The target was a DUF5348 domain-containing protein from Eubacteriales, possibly a single domain of it. The site combined strands and loops, presenting tyrosines, glycines and charged side chains to an antibody Fv.

Target sequence: MKIGFLQKREDGRFELQDENGNYITYFTSGEPIEIFVEGYGWVTGRVEYSDNYGGYYFYNSEGRHRSLYNGIKARCN

Starting Fv: VH: EVQLVESGGGLVQPGGSLRLSCAASGYTFTSYTINWVRQAPGKGLEWMGWISTKRGKAIYADSVKGRFTFSLDTSKSTAYLQMNSLRAEDTAVYYCARNHDPSVFGYWGQGTLVTVSS VL: DIQMTQSPSSLSASVGDRVTITCKASQNVYFDFAWYQQKPGKAPKALIYSISNLQSGVPYRFSGSGSGTDFTLTISSLQPEDFATYYCQQSLDPPFTFGQGTKVEIK

This is the structural model for those sequences.
Amino acid sequence: MKIGFLQKREDGRFELQDENGNYITYFTSGEPIEIFVEGYGWVTGRVEYSDNYGGYYFYNSEGRHRSLYNGIKARCN
Amino acid sequence: EVQLVESGGGLVQPGGSLRLSCAASGYTFTSYTINWVRQAPGKGLEWMGWISTKRGKAIYADSVKGRFTFSLDTSKSTAYLQMNSLRAEDTAVYYCARNHDPSVFGYWGQGTLVTVSS
Amino acid sequence: DIQMTQSPSSLSASVGDRVTITCKASQNVYFDFAWYQQKPGKAPKALIYSISNLQSGVPYRFSGSGSGTDFTLTISSLQPEDFATYYCQQSLDPPFTFGQGTKVEIK
Repeated sequence: MKIGFLQKREDGRFELQDENGNYITYFTSGEPIEIFVEGYGWVTGRVEYSDNYGGYYFYNSEGRHRSLYNGIKARCN
Repeated sequence: EVQLVESGGGLVQPGGSLRLSCAASGYTFTSYTINWVRQAPGKGLEWMGWISTKRGKAIYADSVKGRFTFSLDTSKSTAYLQMNSLRAEDTAVYYCARNHDPSVFGYWGQGTLVTVSS
Repeated sequence: DIQMTQSPSSLSASVGDRVTITCKASQNVYFDFAWYQQKPGKAPKALIYSISNLQSGVPYRFSGSGSGTDFTLTISSLQPEDFATYYCQQSLDPPFTFGQGTKVEIK
């Protein structure tokens, strides 16, 4: 389980960085991700792409679509 | 056809309790969260919280935390709102709403009125 | 919590007028922004999702624009059925707060 914070790359994809800003991995369409929602906890979903969200965004099986942005706490395998 | 139907509203005295139901049909109940929204007479919409229909985990708005409880009966495709220690300011039409794809409340019930008055 | 502030609180307009309603978020809500229409005695109806995308069945006279914290709903030529109250909402993070509403009344 890799844990870190999202950072948007020049190509619009998000990468996962540790607390020191070191690269861990990156995400593209269809890849699983969990994001931390304050007051609720970890939410499981995947990264998807849509112009409606300005590029790469979060989607899950409970019908939620949500923007991704720099500093979101995230984890993946 | 997706439908949400609230029921259980009525007149109740301050300090009383009431349980509302939100019966869902026309879709797979566990595929979408249920949100509770209320609207006091002549006022705007207030999001009260949600419940995950897969996990049964809820988050509550501060205005209702501790007094209101969300629950589910997935075998009946029904969400419940238990309201305790009711106050006059809880007088409102209570809605349940479901996310649409994308995350917007695209499906709403007709609402049920709760009046808290002595 | 993210506060949503609509302006104006109410307005009077005639059929055929161009109507503009604004909504300001207390912080960046990215694309997690929607508009709703509500008529008296009825549940709200989703109009626009992700800032600018019309819900199925919503007439093209409705449009949404904006970014970040500043958003606008425009009705290009007001029709009799458009007299209603309009709400903005952010869906970025709970609590999913609504604006206080804008009532559009017949002049």

The site comprised target V37–G41, N52–G54, S61–S67 and Y69. Numbering is sequential along each chain; antibody residues carry VH or VL, and all others belong to the target. All structures and changes in binding were computed predictions, and none was checked by measurement. Each trial was made from, and compared with, the best design so far, called the baseline.

## Trial 1

VH S52->F + VH S103->Y + VL F96->W enlarged three contact residues. VH S52 had hydrogen-bonded to target E62. VH S103 had rested against R64 and H65, bonding to the H65 backbone, and VL F96 had lain against R64.

The modelled interface deteriorated sharply, leaving no reliable binding pose. Crowding or lost serine hydrogen bonds may have been responsible, but the substitutions could not be judged separately.

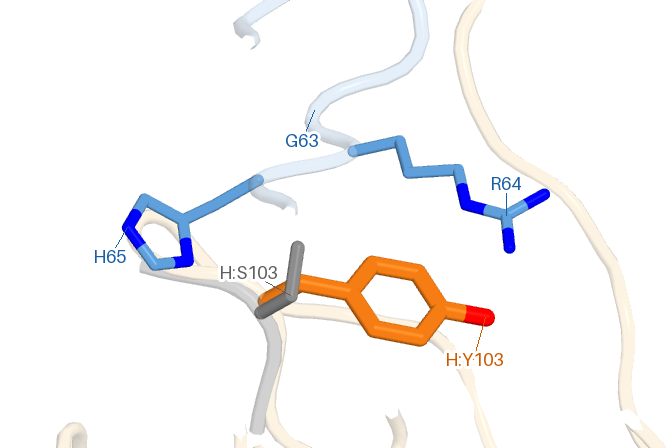
VH S103->Y beside target G63, R64 and H65, with the old side chain gray, the new one orange and target residues blue. Each close-up shows one of several predicted models, with close polar atoms joined by dashes; the text goes by what most predictions agree on, which may be fewer bonds.

## Trial 2

In VH T33->G + VL L92->F + VL P94->N, the threonine had contacted target E62 and the proline had grazed V37. The leucine had leaned on R66 while its backbone hydrogen-bonded to R64 and R66.

A large deterioration of the modelled interface followed, and the Fv could not be placed with confidence. Adding a glycine and removing a proline may have loosened CDR-H1 and CDR-L3.

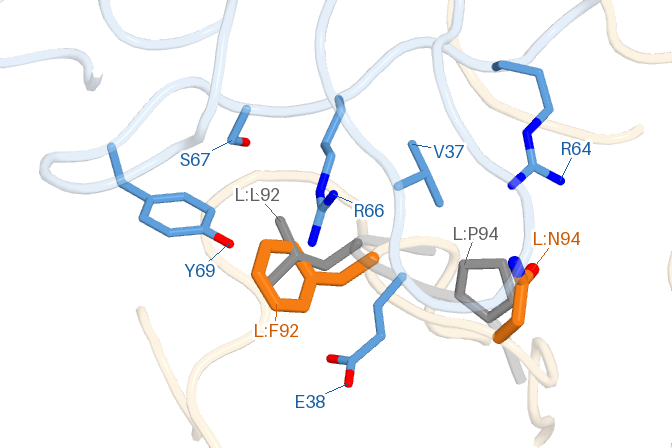
VL L92->F + VL P94->N with target V37, R64, R66 and Y69.

## Trial 3

VH S31->R + VL Y30->N altered the first CDR of each chain. VH S31 had only brushed target S61, E62 and G63, whereas VL Y30 had packed against S67 and Y69.

The modelled interface deteriorated greatly, and no dependable contacts could be read. Asparagine probably covered less surface than the tyrosine ring, though the arginine could also have been at fault.

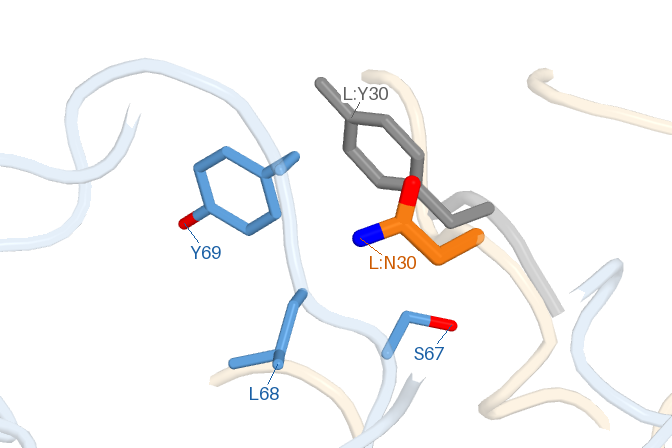
VL Y30->N near target S67, L68 and Y69, overlaid on the baseline pose.

## Trial 4

VH W50->Y exchanged one aromatic residue for another in CDR-H2, where the tryptophan had met target Y40.

This alone made the modelled interface deteriorate severely, with no credible pose remaining. The broad indole ring likely filled the space beside Y40 in a way the smaller phenol could not.

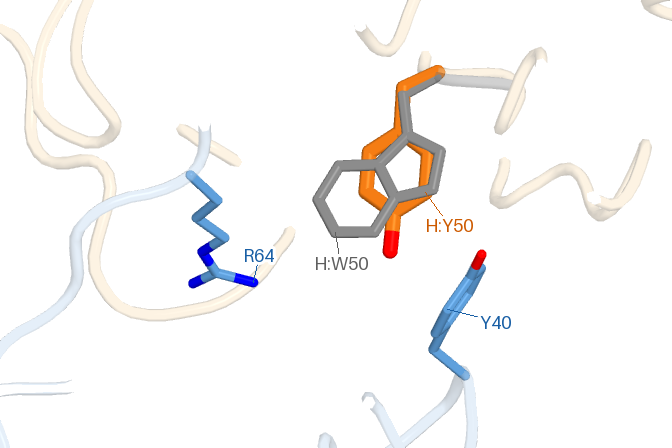
VH W50->Y beside target Y40 and R64, overlaid on the baseline pose.

## Trial 5

VH S31->Y replaced the CDR-H1 serine that had lightly touched target S61, E62 and G63.

The modelled interface deteriorated markedly and the pose became uncertain. The serine's faint contacts did not explain so large a loss; perhaps a rigid, wide ring could not be accommodated there.

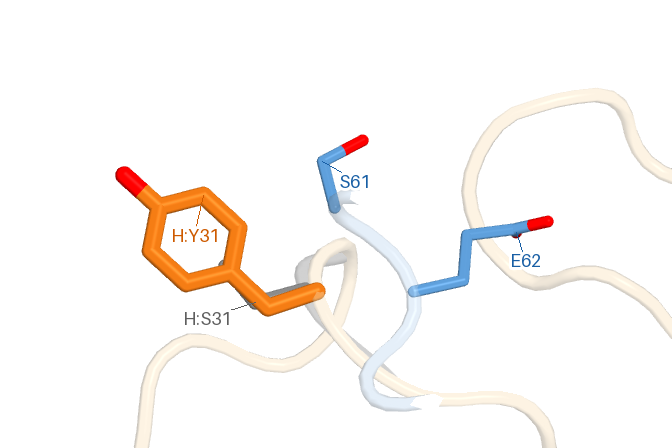
VH S31->Y near target S61 and E62, overlaid on the baseline pose.

## Trial 6

VH K57->F + VH D101->N + VL D32->K changed three charged residues. VH K57 had lain along target Y40 and hydrogen-bonded to its backbone, and VH D101 had bonded to H65. VL D32 had contacted R66 and bonded to both the backbone and side chain of S67.

The result was a steep deterioration of the modelled interface, without a trustworthy pose. Placing a positive charge beside R66 was one plausible cause, and disrupted hydrogen bonds were another.

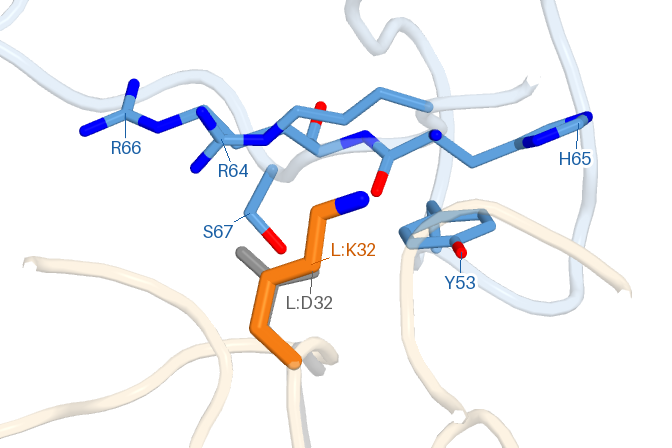
VL D32->K among target H65, R66 and S67, overlaid on the baseline pose.

## Trial 7

VH T53->R put a long, positive side chain at a CDR-H2 position that had made only glancing contact with target E62.

The modelled interface deteriorated heavily, and no convincing pose emerged. A nearby glutamate was evidently not enough to favor arginine. The compact threonine may have supported the loop's shape, though the contacts did not establish this.

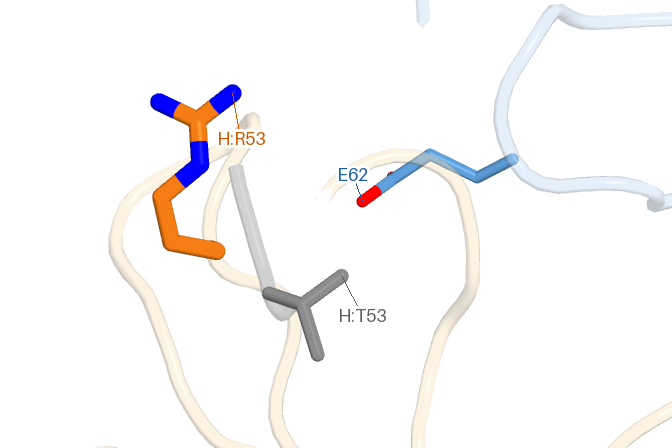
VH T53->R near target E62, overlaid on the baseline pose.

## Trial 8

The substitutions were VH S31->K + VL F31->Y + VL S50->T. VH S31 had skimmed target S61–G63, and VL S50 had scarcely reached N52 and Y53. VL F31 had covered Y53 and G54, with a hydrogen bond from its backbone to S67.

The modelled interface improved greatly, and all three substitutions entered the baseline. VL Y31 kept the earlier contacts and added N52, while VL T50 settled against N52 and Y53. VH K31 still made only faint contact. Fuller coverage of the N52–G54 loop was the likeliest explanation, although no substitution was tested alone.

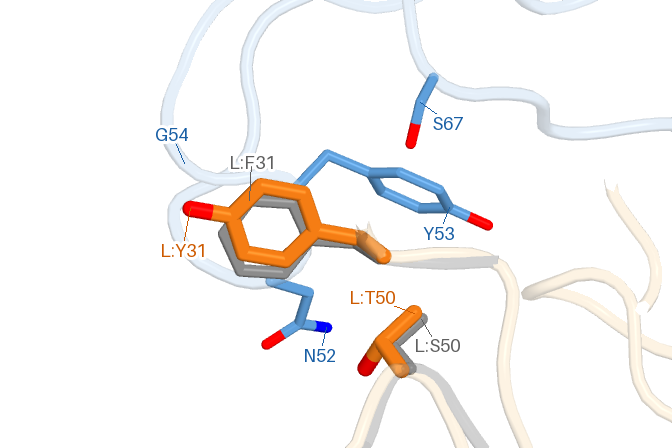
VL F31->Y + VL S50->T with target N52, Y53, G54 and S67.

## Trial 9

VH W50->R replaced the tryptophan, which in the new baseline had lain against both target Y40 and R64.

The modelled interface deteriorated drastically, leaving the Fv without a reliable placement. Arginine may have been repelled by R64. Since neutral tyrosine had also fared badly, however, loss of the indole's shape was the simpler common explanation.

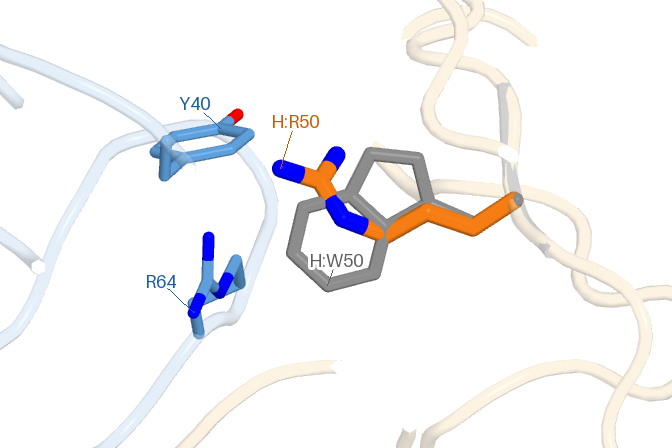
VH W50->R beside target Y40 and R64, overlaid on the baseline pose.

## Trial 10

VL Y31->F + VL Y49->L + VL T50->R centred on the target's N52–G54 loop. VL Y31 had spanned that loop, VL T50 had contacted N52 and Y53, and the framework residue VL Y49 had just reached N52.

The modelled interface deteriorated substantially. VL F31 retained Y53, G54 and its backbone bond to S67 but lost N52. VL L49 made no consistent target contact, while VL R50 still met N52 and Y53. Thinner coverage of N52 may have mattered, but could not be separated from the arginine's bulk and charge.

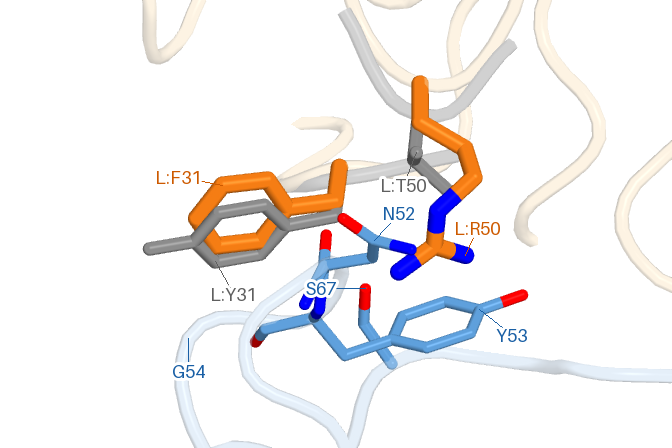
VL Y31->F + VL T50->R with target N52, Y53, G54 and S67.

## Trial 11

VH D101->P placed a proline next to VH P102 in CDR-H3. In the baseline, the aspartate had rested on target H65 without the hydrogen bond seen in the starting design.

The modelled interface improved, and the proline was carried forward. It preserved the H65 contact, and elsewhere VH I59 gained contact with G39. Proline may have stiffened the loop in a suitable shape while removing a charge that was costly to bury.

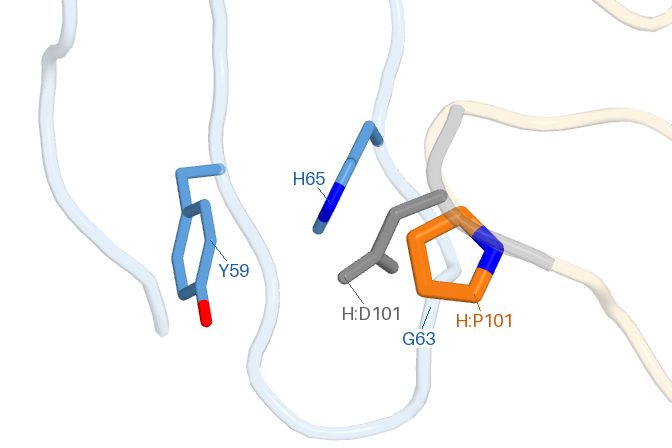
VH D101->P beside target Y59, G63 and H65.

## Trial 12

Next came VH K57->D + VL Y31->W + VL D32->P. VH K57 had contacted target Y40 and bonded to its backbone. VL Y31 had covered N52–G54, VL D32 had sat against R66 and S67, and both had hydrogen-bonded to S67.

The modelled interface deteriorated sharply and yielded no dependable pose. Proline could not reproduce aspartate's side-chain hydrogen bonding, which was one likely cost. The charge reversal and the larger ring may have added others.

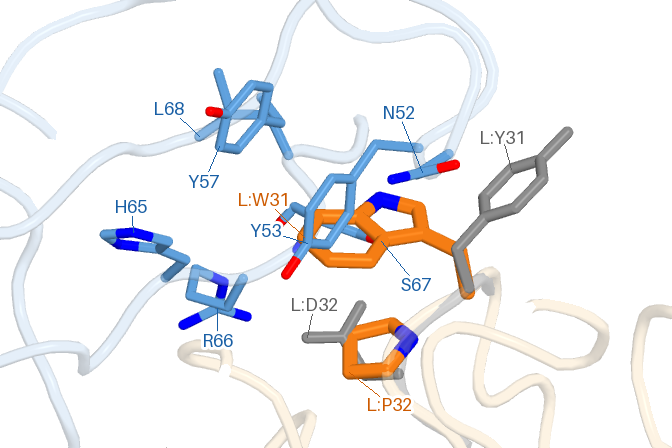
VL Y31->W + VL D32->P near target N52, Y53, R66 and S67, overlaid on the baseline pose.

## Trial 13

VL Y30->L + VL Y31->I made two adjacent aromatic positions aliphatic. The first tyrosine had touched target S67 and Y69; the second had covered N52–G54 and bonded through its backbone to S67.

There was a large deterioration in the modelled interface. VL L30 kept its partners, but VL I31 retained only Y53. Hydrogen bonds from VL N53 to target N52 and from VL D93 to target Y69 also disappeared. The pattern suggested that a short, branched side chain could not stand in for VL Y31, though the leucine may have contributed.

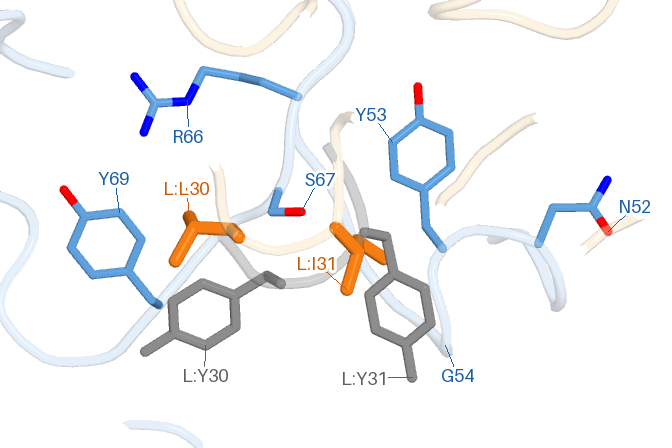
VL Y30->L + VL Y31->I with target N52, Y53, G54, S67 and Y69.

## Trial 14

In VH Y32->F + VH R55->N + VL T50->D, both VH residues had made only marginal contact, the tyrosine with target E62 and G63 and the arginine with T44. VL T50 had pressed against N52 and Y53.

The modelled interface deteriorated strongly despite new contacts. VL D50 hydrogen-bonded to Y53 and H65, VH F32 met G63, VH N55 brushed Y40, and VH P102 reached R64. Target N52, however, lost its packing with VL position 50 and its bond to VL N53. Those losses, or the cost of burying a carboxylate, may have outweighed the gains.

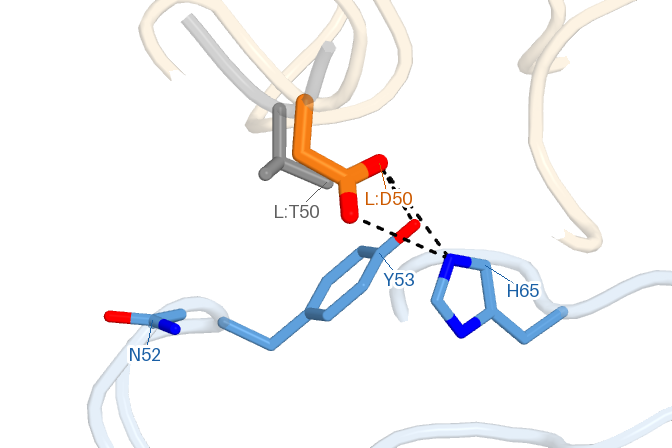
VL T50->D beside target N52, Y53 and H65.

## Trial 15

VH T33->Q + VH I59->L exchanged two beta-branched residues. The threonine had touched target R64 and shared a backbone-to-backbone hydrogen bond with E62. The isoleucine had rested on G39 and Y40.

With this pair the modelled interface improved, and both joined the baseline. VH Q33 kept the backbone bond but gave up R64, VH L59 kept G39 and Y40, and VH W50 gained V37. A better fit around the tryptophan was a possible reason, but neither substitution could be credited individually.

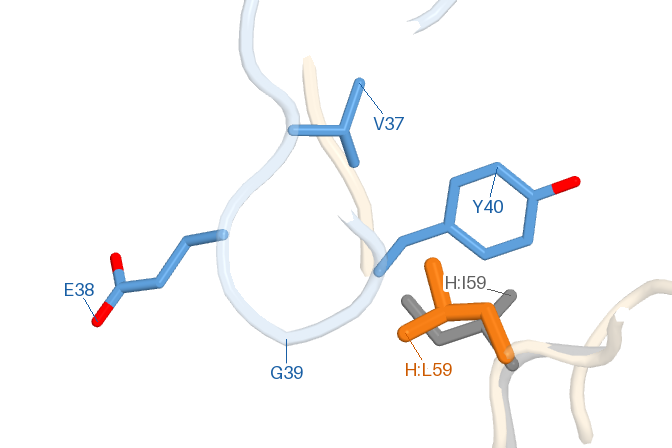
VH I59->L with target V37, E38, G39 and Y40.

## Trial 16

VL L92->M changed a CDR-L3 leucine that had contacted target Y69 and hydrogen-bonded through its backbone to R64 and R66.

The modelled interface was essentially unchanged, so the baseline kept leucine. Methionine made the same contacts; elsewhere, VH S103 gained H65 and VH W50 lost V37. A similar hydrophobic side chain was probably tolerated because the hydrogen bonds came from the backbone.

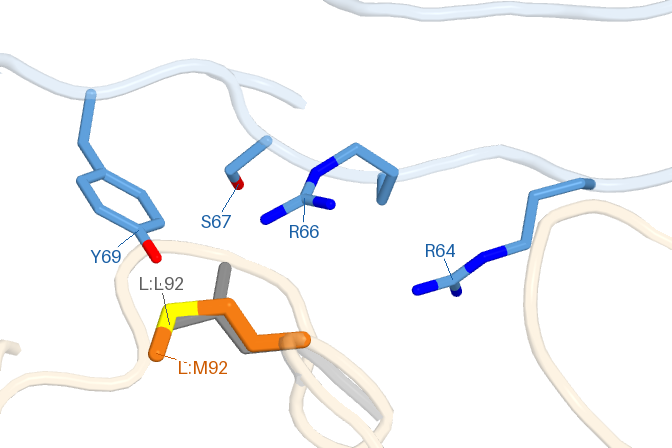
VL L92->M beside target R64, R66, S67 and Y69.

## The resulting design

The best design came from trial 15 and carried VH S31->K + VH T33->Q + VH I59->L + VH D101->P + VL F31->Y + VL S50->T. Its interface was confidently predicted and, as modelled, greatly improved over the start.

Final Fv: VH: EVQLVESGGGLVQPGGSLRLSCAASGYTFTKYQINWVRQAPGKGLEWMGWISTKRGKALYADSVKGRFTFSLDTSKSTAYLQMNSLRAEDTAVYYCARNHPPSVFGYWGQGTLVTVSS VL: DIQMTQSPSSLSASVGDRVTITCKASQNVYYDFAWYQQKPGKAPKALIYTISNLQSGVPYRFSGSGSGTDFTLTISSLQPEDFATYYCQQSLDPPFTFGQGTKVEIK

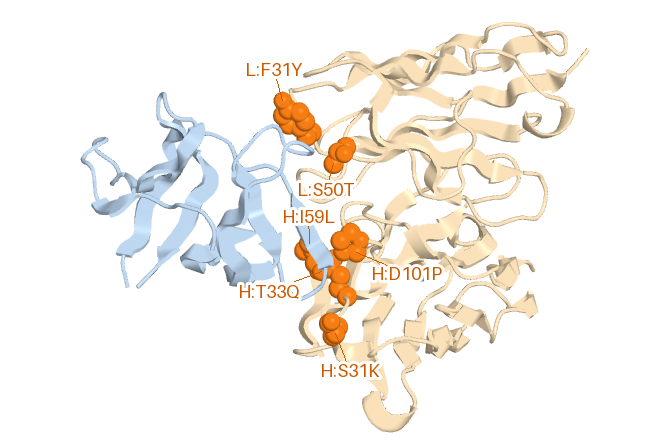
The whole final complex, with the target pale blue, the Fv pale orange and side chains that differ from the start as orange spheres.

## What the predictions favored

At the target's N52–G54 loop, the predictions favored tyrosine at VL 31 together with a small, neutral threonine at VL 50, supported by VL N53 bonding to target N52 and VH P102 lying against Y53. Each variant that kept a pose but gave up contacts with N52 fared much worse, even when it added hydrogen bonds elsewhere.

At V37–Y40, they favored a broad aromatic surface. VH W50, which also reached R64, had the clearest support from single substitutions. Beside it, VH L59 supplied aliphatic packing and VH K57 bonded to the Y40 backbone.

Along E62–Y69, the favored design relied on polar partners: VH S52 for E62, VH N99 for the G63 backbone, VL D32 for S67, and VL D93 for a salt bridge with R66 and a hydrogen bond to Y69. The backbones of VH Q33, VL S91 and VL L92 added further bonds, while the rings of VL Y30 and VL F96 covered Y69 and R64 respectively. Most of these roles were inferred from the structure rather than isolated by a trial. Against H65, proline was preferred to aspartate at VH 101, and VL 92 accepted leucine or methionine.

The predictions argued against tyrosine or arginine at VH 50, and against tyrosine at VH 31 or arginine at VH 53, even though those last two positions hardly touched the target. Less directly, the combined substitutions argued for keeping VL D32 and both CDR-L1 tyrosines, avoiding charge at VL 50, and keeping large rings away from VH 52 and VH 103.